A minibinder against bacterial ribosome-binding factor A

The target, ribosome-binding factor A: MTRKKSRYTLPEELAARPKRRPARVADMIRNEVASLLLFSTKDPRLQSITVVRARVTDDLRTARIFFTCPTEQVEEAKAGLASARGFIRSHLAKEIKMRYVPELIFEYDTGQDESDRLNSIFAEIKKEHESTS

The starting binder, 94 residues long: QKYFNFSGDGKESKRIIEKIIKIIKKLLKELEKFYSKKDSKSLKKMKEYVKEVEIILKKNGHKLSKNIFLKLLQAYNIAKYKLFKALKEAKKSQ

The two are predicted to dock like this:
């Protein structure tokens, strides 16, 4: 009777991981900034901000974070984000475990969302929930 | 006879997900009413729905997987963005 598992080589789990892609890093940044702003209540200028999307340069040194808010609050939102930039960068460093956090540029976004975008997100949630059940 | 309870995490997570999605769908129906009829009651209801989802995410979000929580947060932000656009449109119309 064997009491221990056989020795063998496991090549695929130890394969070199691909470099982080700008799109994956952008999604991680969008998500973590949105989460931080949801739970932050100390700066009222940040409370109306909705993070829409993010883009990261190929060298991962710059991240553009696109946000929206009520039009009358845009200047206050920009000021609040500028004031909180260091706090936001520190949060990203901890949560994403980045060695070097990209420079953050906050840009007001007036783009439009489509109904298909929400349906896509709901479908992704349903798929993820089923795979975890 | 079977005495296993459903997992609290799985069942509770499912309930939270379904509740949030239902509220966002109600918000989208009110958005339709607003653009077709410019009904100010629709805007009030949408504000209430956005706040309701926010409260659920803050109070119960920790009961979700991080991936599911972040996807629901993205949906909430899209819904909030649509509300802000509708509010801006209402101000232009006086």
């Amino acid at each position: 009777m064997t009491r221990k598992k056989s020795r063998y080589t496991l090549p695929e789990e130890l394969a070199a991981r691909p470099k982080r892609r700008p799109a994956r890093v952008a999604d991680m940044i969008r998500n973590e900034v949105a989460s931080l702003l949801l739970f932050s209540t100390k700066d009222p200028r940040l409370q109306s901000i909705t993070v829409v999307r993010a883009r990261v340069t190929d060298d991962l040194r710059t991240a553009r974070i696109f946000f929206t808010c009520p039009t009358e609050q845009v200047e206050e939102a920009k000021a609040g984000l500028a004031s909180a930039r260091g706090f936001i960068r520190s949060h990203l460093a901890k949560e994403i475990k980045m060695r070097y956090v990209p420079e953050l540029i906050f840009e007001y976004d007036t783009g439009q969302d489509e109904s298909d975008r929400l349906n896509s997100i709901f479908a992704e949630i349903k798929k993820e929930h089923e795979s975890t059940s | 006879q079977k005495y296993f309870n459903f997992s609290g995490d799985g069942k509770e997570s499912k309930r939270i997900i379904e509740k949030i999605i239902k509220i966002i769908k109600k918000l989208l129906k009110e958005l339709e009413k607003f653009y077709s009829k410019k009904d100010s009651k629709s805007l009030k209801k949408m504000k209430e729905y956005v706040k309701e989802v926010e409260i659920i995410l803050k109070k119960n979000g920790h009961k979700l997987s991080k991936n599911i929580f972040l996807k629901l947060l993205q949906a909430y932000n899209i819904a909030k963005y649509k509300l802000f656009k509708a509010l801006k449109e209402a101000k232009k119309s006086q």

The site comprised a helical patch of the target around A34, L38 and F39, a strand region around T50 and T68, and a late helix presenting L118, I121, F122 and I125. The binder's third helix ran across all of these, its first helix met the late helix, and its second reached L38 and F39. All structures and outcomes described here were computed, and none was measured in an experiment. Each candidate was made from the best design so far, called the parent, and compared with it.

The first candidate carried F84->R, which was predicted to destabilize the complex severely. F84, on the binder's third helix, had rested against target C69 and P70, whereas the arginine variant could not be placed reliably on the target. A flexible, charged chain was probably a poor substitute for a ring on that nonpolar surface. The starting design remained the parent.

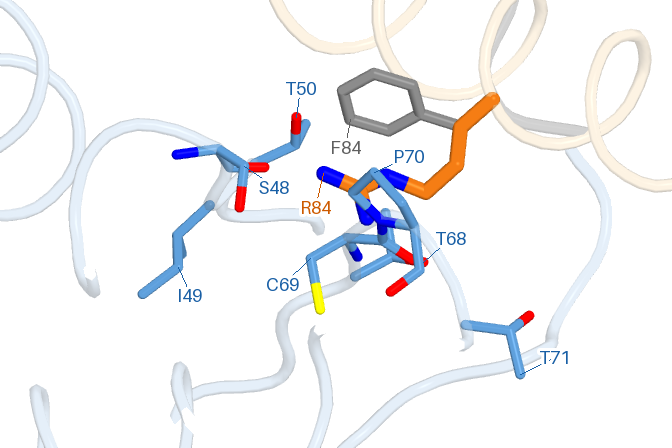
F84->R laid onto the parent's pose near target C69 and P70, with the old side chain gray, the new one orange and target residues blue. Each close-up shows one of several predicted models, with close polar atoms joined by dashes; a bond that most other predictions lack is treated as absent in the text.

With I24->Q, E54->Y, L73->E and F84->Y together, computed binding fell sharply. In the parent, I24 had lain against target F122, E54 had grazed L38, L73 had covered A34, S35 and L38, and F84 had met C69 and P70. No dependable pose emerged. Polar groups at the formerly hydrophobic positions 24 and 73 were plausible causes, though no swap was isolated, and the set was dropped.

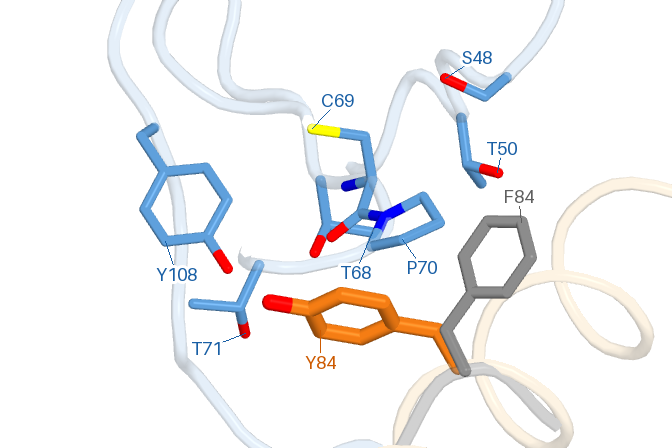
F84->Y laid onto the parent's pose beside target T68, C69 and P70.

The swap L70->F, in the third helix, was predicted to improve binding. Both leucine and phenylalanine leaned on target N31, and the neighboring binder K71 gained a salt bridge to target E128. The flat ring may have covered the asparagine better or settled the helix into a position favoring that ion pair. This candidate became the parent.

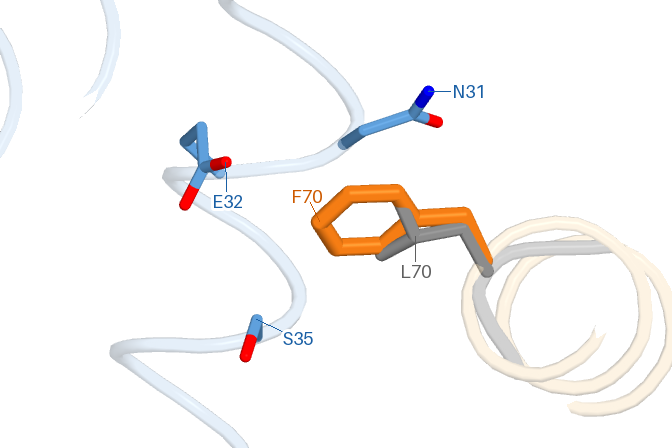
L70->F beside target N31, E32 and S35.

Nearby, I68->T left computed binding about the same. The isoleucine had pressed against target I125 and E128, while the smaller threonine only brushed E128 and H129, and binder K14 lost touch with H129. Packing at this end of the site apparently contributed little. The parent was kept.

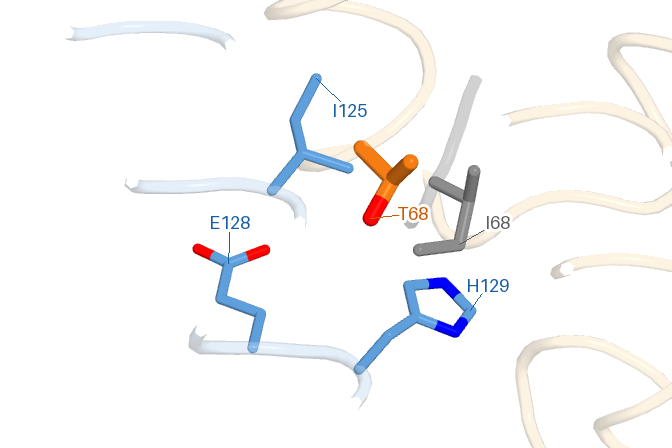
I68->T near target I125, E128 and H129.

The candidate with Q74->L was expected to be a stronger binder. Midway along the third helix, glutamine had hydrogen-bonded to target R30 and R117 and touched I121. Leucine gave up those bonds but nestled among R30, V52, R117 and I121, while binder N77 gained a hydrogen bond to the backbone of target V51. Arginine has a nonpolar stem, so this pocket was probably more hydrophobic than its charges suggested. L74 joined F70 in the new parent.

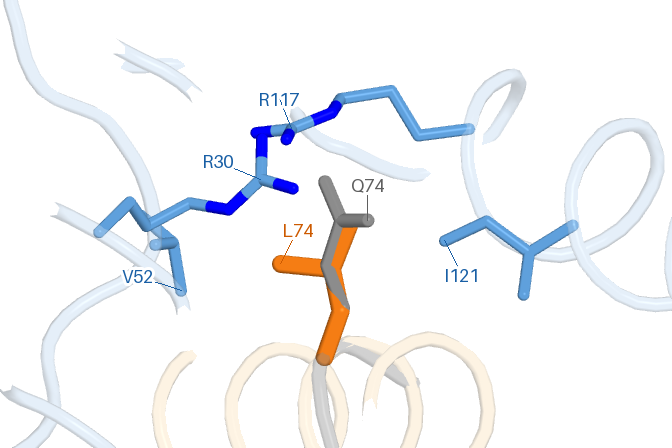
Q74->L among target R30, V52, R117 and I121.

F6->L made no appreciable difference to predicted binding. Neither residue, in a loop near the binder's N-terminus, kept any lasting contact with the target, which probably explained the indifference. The swap was not retained.

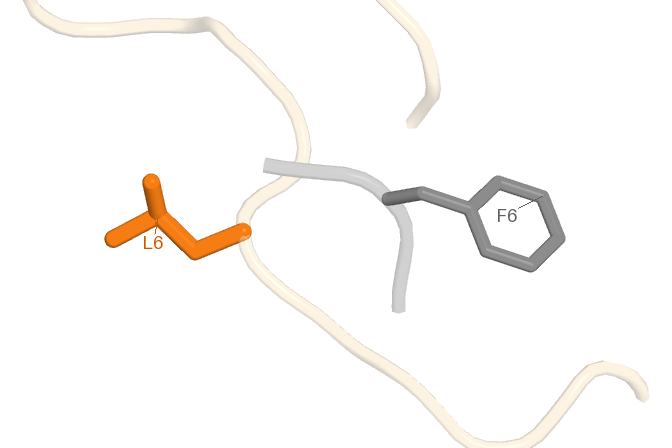
F6->L with the old binder laid onto the new pose and no target residue close enough to draw.

Combining K2->S, K58->Q, K80->V and F84->Y was predicted to impair binding greatly. K2 had made no stable contact, but K58 in the second helix had lain across target L38 and F39, K80 had hydrogen-bonded to T50, and F84 had fitted against S48, T68, C69 and P70. The variant found no convincing pose. Shortening the lysines at 58 and 80 may have removed useful contacts, but the causes could not be separated, and the parent stood.

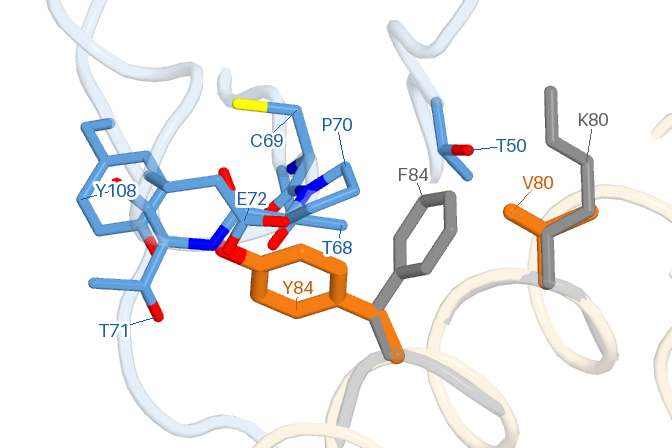
F84->Y and K80->V laid onto the parent's pose near target T50, T68, C69 and P70.

The set L74->V, I78->N, Y81->H and F84->H gave what was expected to be a much weaker binder. Of the target residues around position 74, valine reached only I121. Asparagine at 78 kept L118 but lost V52, E114 and R117. H81 lacked the tyrosine's hydrogen bond to the backbone of target Q112, although H84 formed one to target T68. Thinner hydrophobic packing along the third helix was a likely explanation, and none of these swaps was kept.

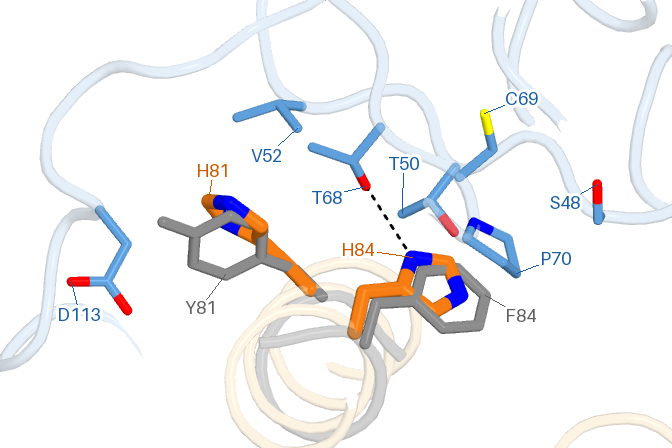
Y81->H and F84->H near target V52, T68, C69, P70 and D113.

After Y81->K, computed binding was essentially level. The tyrosine had contacted target T68, Q112 and E114, whereas the lysine scarcely reached C69. Farther along the helix, binder N67 gained hydrogen bonds to target R30 and N31, and L73 and L74 lost some packing. Gains and losses may have balanced, and the aromatic ring at 81 seemed dispensable. The parent kept its tyrosine.

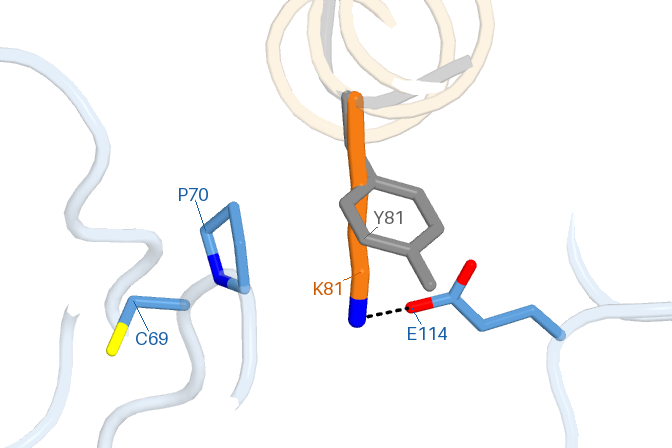
Y81->K near target C69, P70 and E114, with the old binder laid onto the new pose.

L74->F was predicted to destabilize the complex. The ring still met target R30, R117 and I121, but it missed V52, and binder I78 lost V52 as well. Since leucine had outperformed both glutamine and phenylalanine, the pocket appeared to select for shape as well as hydrophobicity. Leucine stayed.

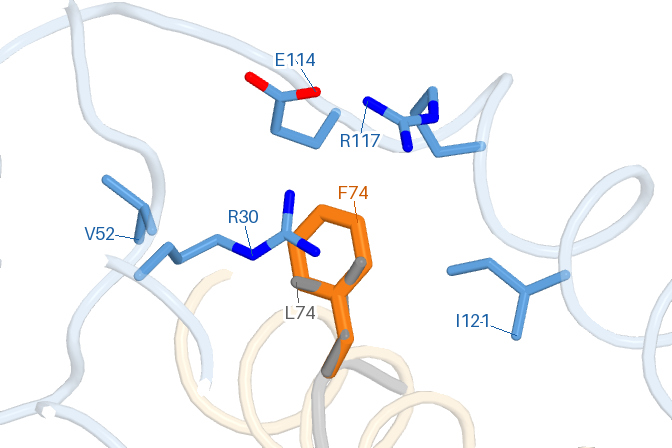
L74->F among target R30, V52, R117 and I121.

In the first helix, L28->Y had little effect on predicted binding. Tyrosine lay against target L118 as leucine had, but binder I78 and K82 lost their contacts with it. The larger ring may simply have taken over surface that its neighbors had covered. The parent did not change.

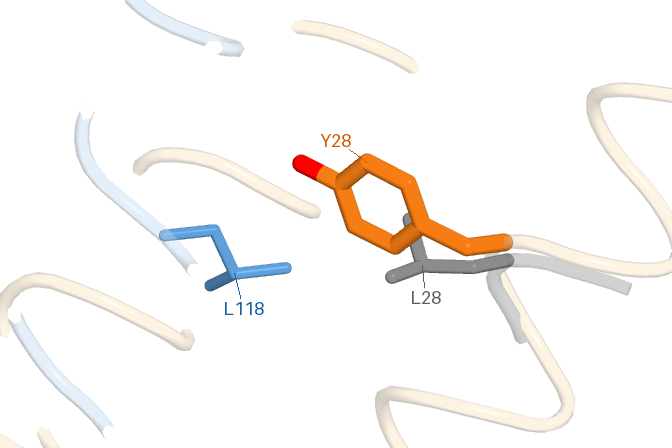
L28->Y beside target L118.

The charge reversal K2->E left the predicted stability of the complex much as before. Neither side chain in this loop engaged the target consistently. Elsewhere, binder K82 gained packing against target S115 and F69 lost L38, with no evident link to the swap. It was set aside.

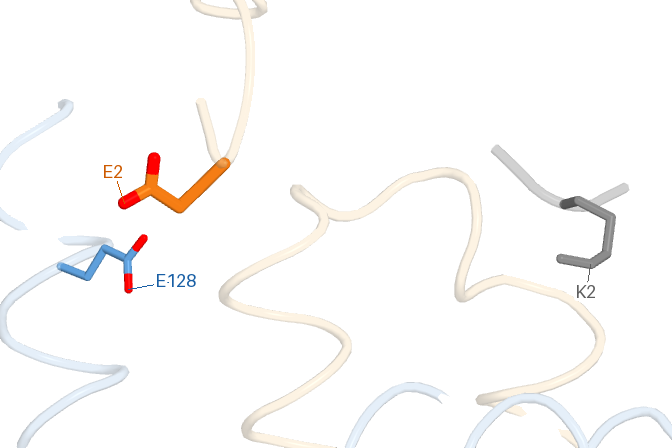
K2->E and target E128, with the old binder laid onto the new pose.

With L72->R, computed binding dropped steeply. The leucine, in the third helix, had sat against target I125, and the arginine variant yielded no trustworthy pose. A long, charged side chain probably could not be accommodated in this hydrophobic spot. The parent was retained.

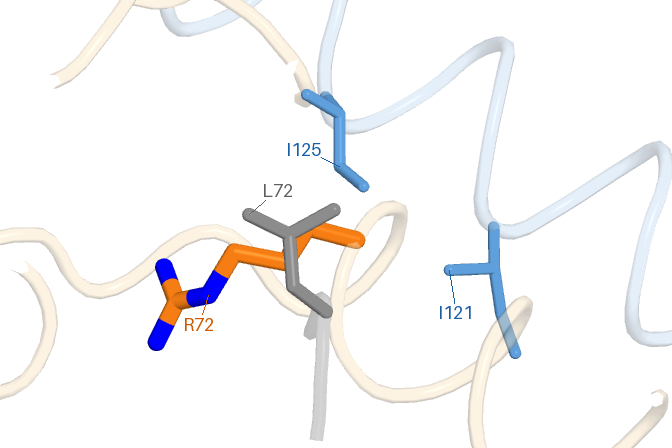
L72->R laid onto the parent's pose near target I121 and I125.

The candidate bearing K2->L, K58->L, K82->A and F84->Y was expected to be a far weaker binder. Its position on the target was uncertain, so the new contacts could not be read. The swaps removed the lysine lying over target L38 and F39 and the one that had hydrogen-bonded to S115 and touched L118, besides altering the ring against C69 and P70 and the disengaged position 2. No single cause could be assigned, and all were discarded.

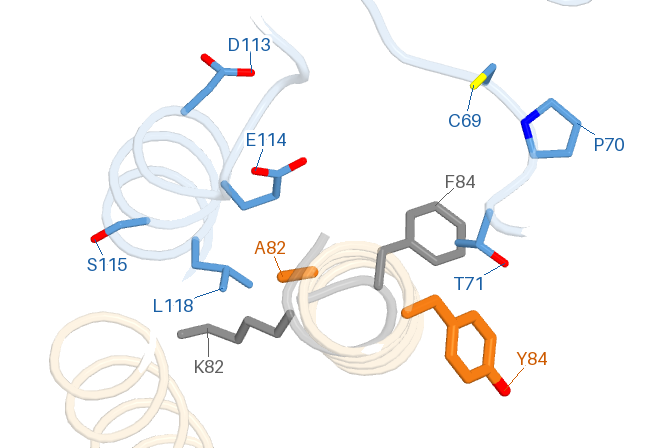
F84->Y and K82->A near target C69, P70, S115 and L118.

L72->F was predicted to impair binding severely. Phenylalanine still touched target I125, but despite some gains elsewhere, binder K14, F69 and L74 lost H129, L38 and V52, respectively. These shifts did not fully explain so large a decline. Together with the arginine result, it suggested that position 72 had little room for anything bigger than leucine, which was kept.

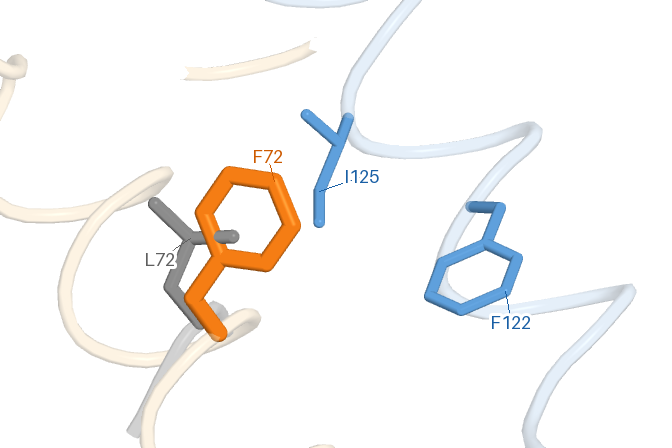
L72->F beside target F122 and I125.

Together, K2->Y, S13->E, I17->E and F69->H were predicted to destabilize the complex greatly. Position 2 stayed out of contact and position 13 still only skimmed target H129. E17 hydrogen-bonded to H129 but placed a charge beside I125. H69 hardly reached target S35, whereas phenylalanine had covered L38 and F39, and the binder shifted on the target. Polarity at these hydrophobic contacts may have been responsible, and the parent remained.

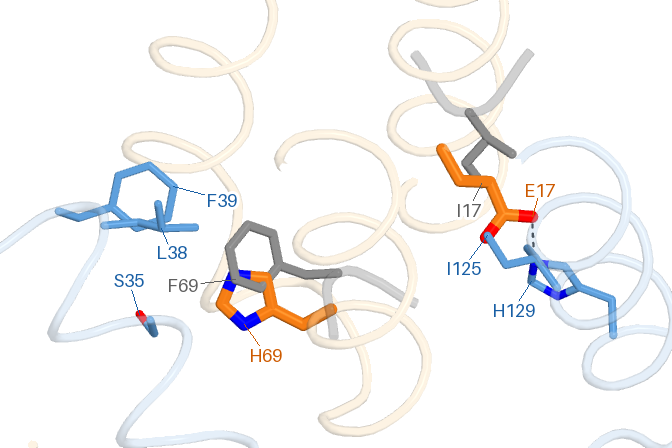
I17->E and F69->H with target S35, L38, F39, I125 and H129.

Y81->L left computed binding roughly unchanged. Leucine met target P70 and E114, giving up the tyrosine's contacts with T68 and Q112. The pose moved, and as with lysine at this position, binder N67 found target R30 and N31. Position 81 again appeared tolerant, and the swap was not adopted.

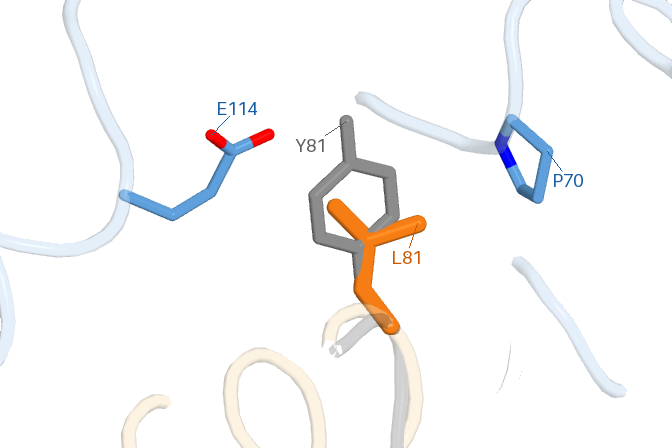
Y81->L near target P70 and E114, with the old binder laid onto the new pose.

With N67->H, I68->L, L73->E and K82->R, computed binding went down a long way. The original residues had engaged target E128 from 67, E128 and H129 from 68, A34, S35 and L38 from 73, and S115 and L118 from 82. No reliable complex was obtained. Both sets containing L73->E had now fared badly, consistent with a penalty for charge against that largely nonpolar patch, although the swap was never tested alone. The parent stood.

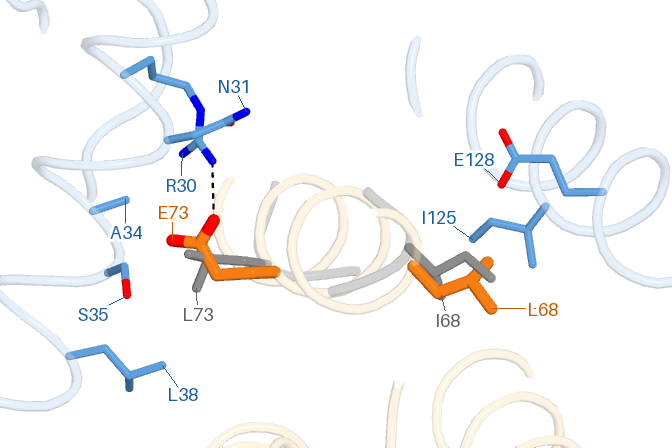
L73->E and I68->L with target A34, S35, L38, I125 and E128.

The combination I78->L, Y81->K, K82->M and F84->Y was predicted to stabilize the complex. L78 kept the isoleucine's contacts with target V52, E114, R117 and L118. K81 formed salt bridges with D109 and E114 and a hydrogen bond to the backbone of G111. M82 traded a hydrogen bond to S115 for packing along E114, S115 and L118. Y84 stayed against T68, C69 and P70 and hydrogen-bonded to the backbone of S48. Because Y81->K alone had been neutral and F84->Y had appeared in several poor candidates, the benefit probably depended on context, and no one swap could be credited. All were carried forward.

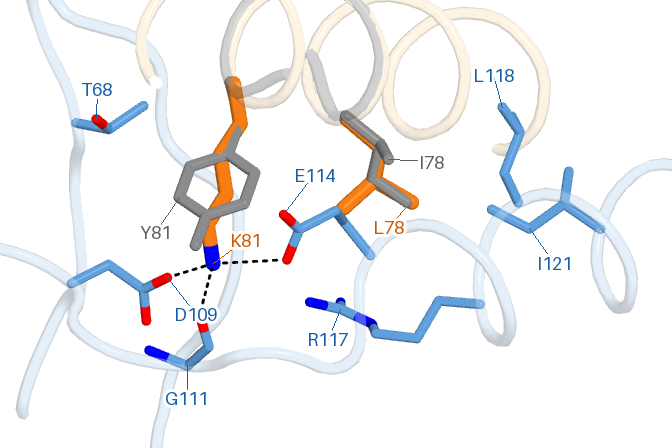
Y81->K and I78->L among target T68, D109, G111, E114, R117 and L118.

This candidate was the best overall and was expected to be a much stronger binder than the starting design. It carried L70->F, Q74->L, I78->L, Y81->K, K82->M and F84->Y, all in the third helix.

The final sequence: QKYFNFSGDGKESKRIIEKIIKIIKKLLKELEKFYSKKDSKSLKKMKEYVKEVEIILKKNGHKLSKNIFFKLLLAYNLAKKMLYKALKEAKKSQ

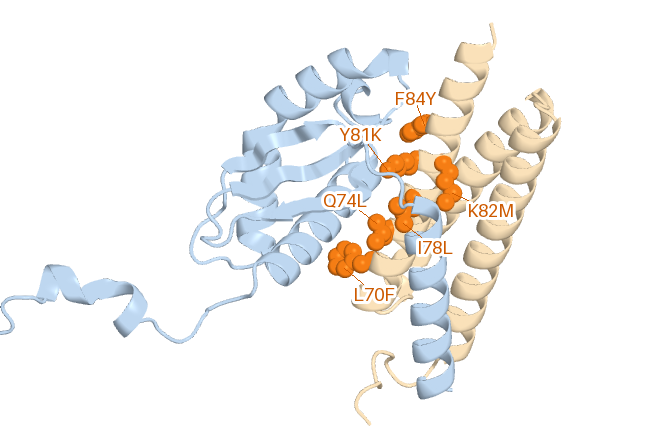
The final complex, with the target pale blue, the binder pale orange and side chains differing from the start shown as orange spheres.

Against this target, the predictions favored a helix with closely fitted hydrophobic side chains. The clearest preferences were for leucine at binder position 74, between target R30, V52 and I121, leucine at 72 against I125, phenylalanine at 70 against N31, and an aromatic ring at 84 against C69 and P70. Grouped swaps gave less direct support for nonpolar residues at 69 and 73, facing the patch from A34 to F39, and at 78 against V52 and L118. In the best model, binder I21, I24 and L28 covered target F122 and L118, and lysines at 66, 71, 81 and 85 paired with the target's acidic residues. Positions 2, 6, 28, 68 and 81 tolerated the single swaps tried. The predictions disfavored arginine at 72 or 84, phenylalanine at 72 or 74, and sets of swaps that made the hydrophobic face more polar.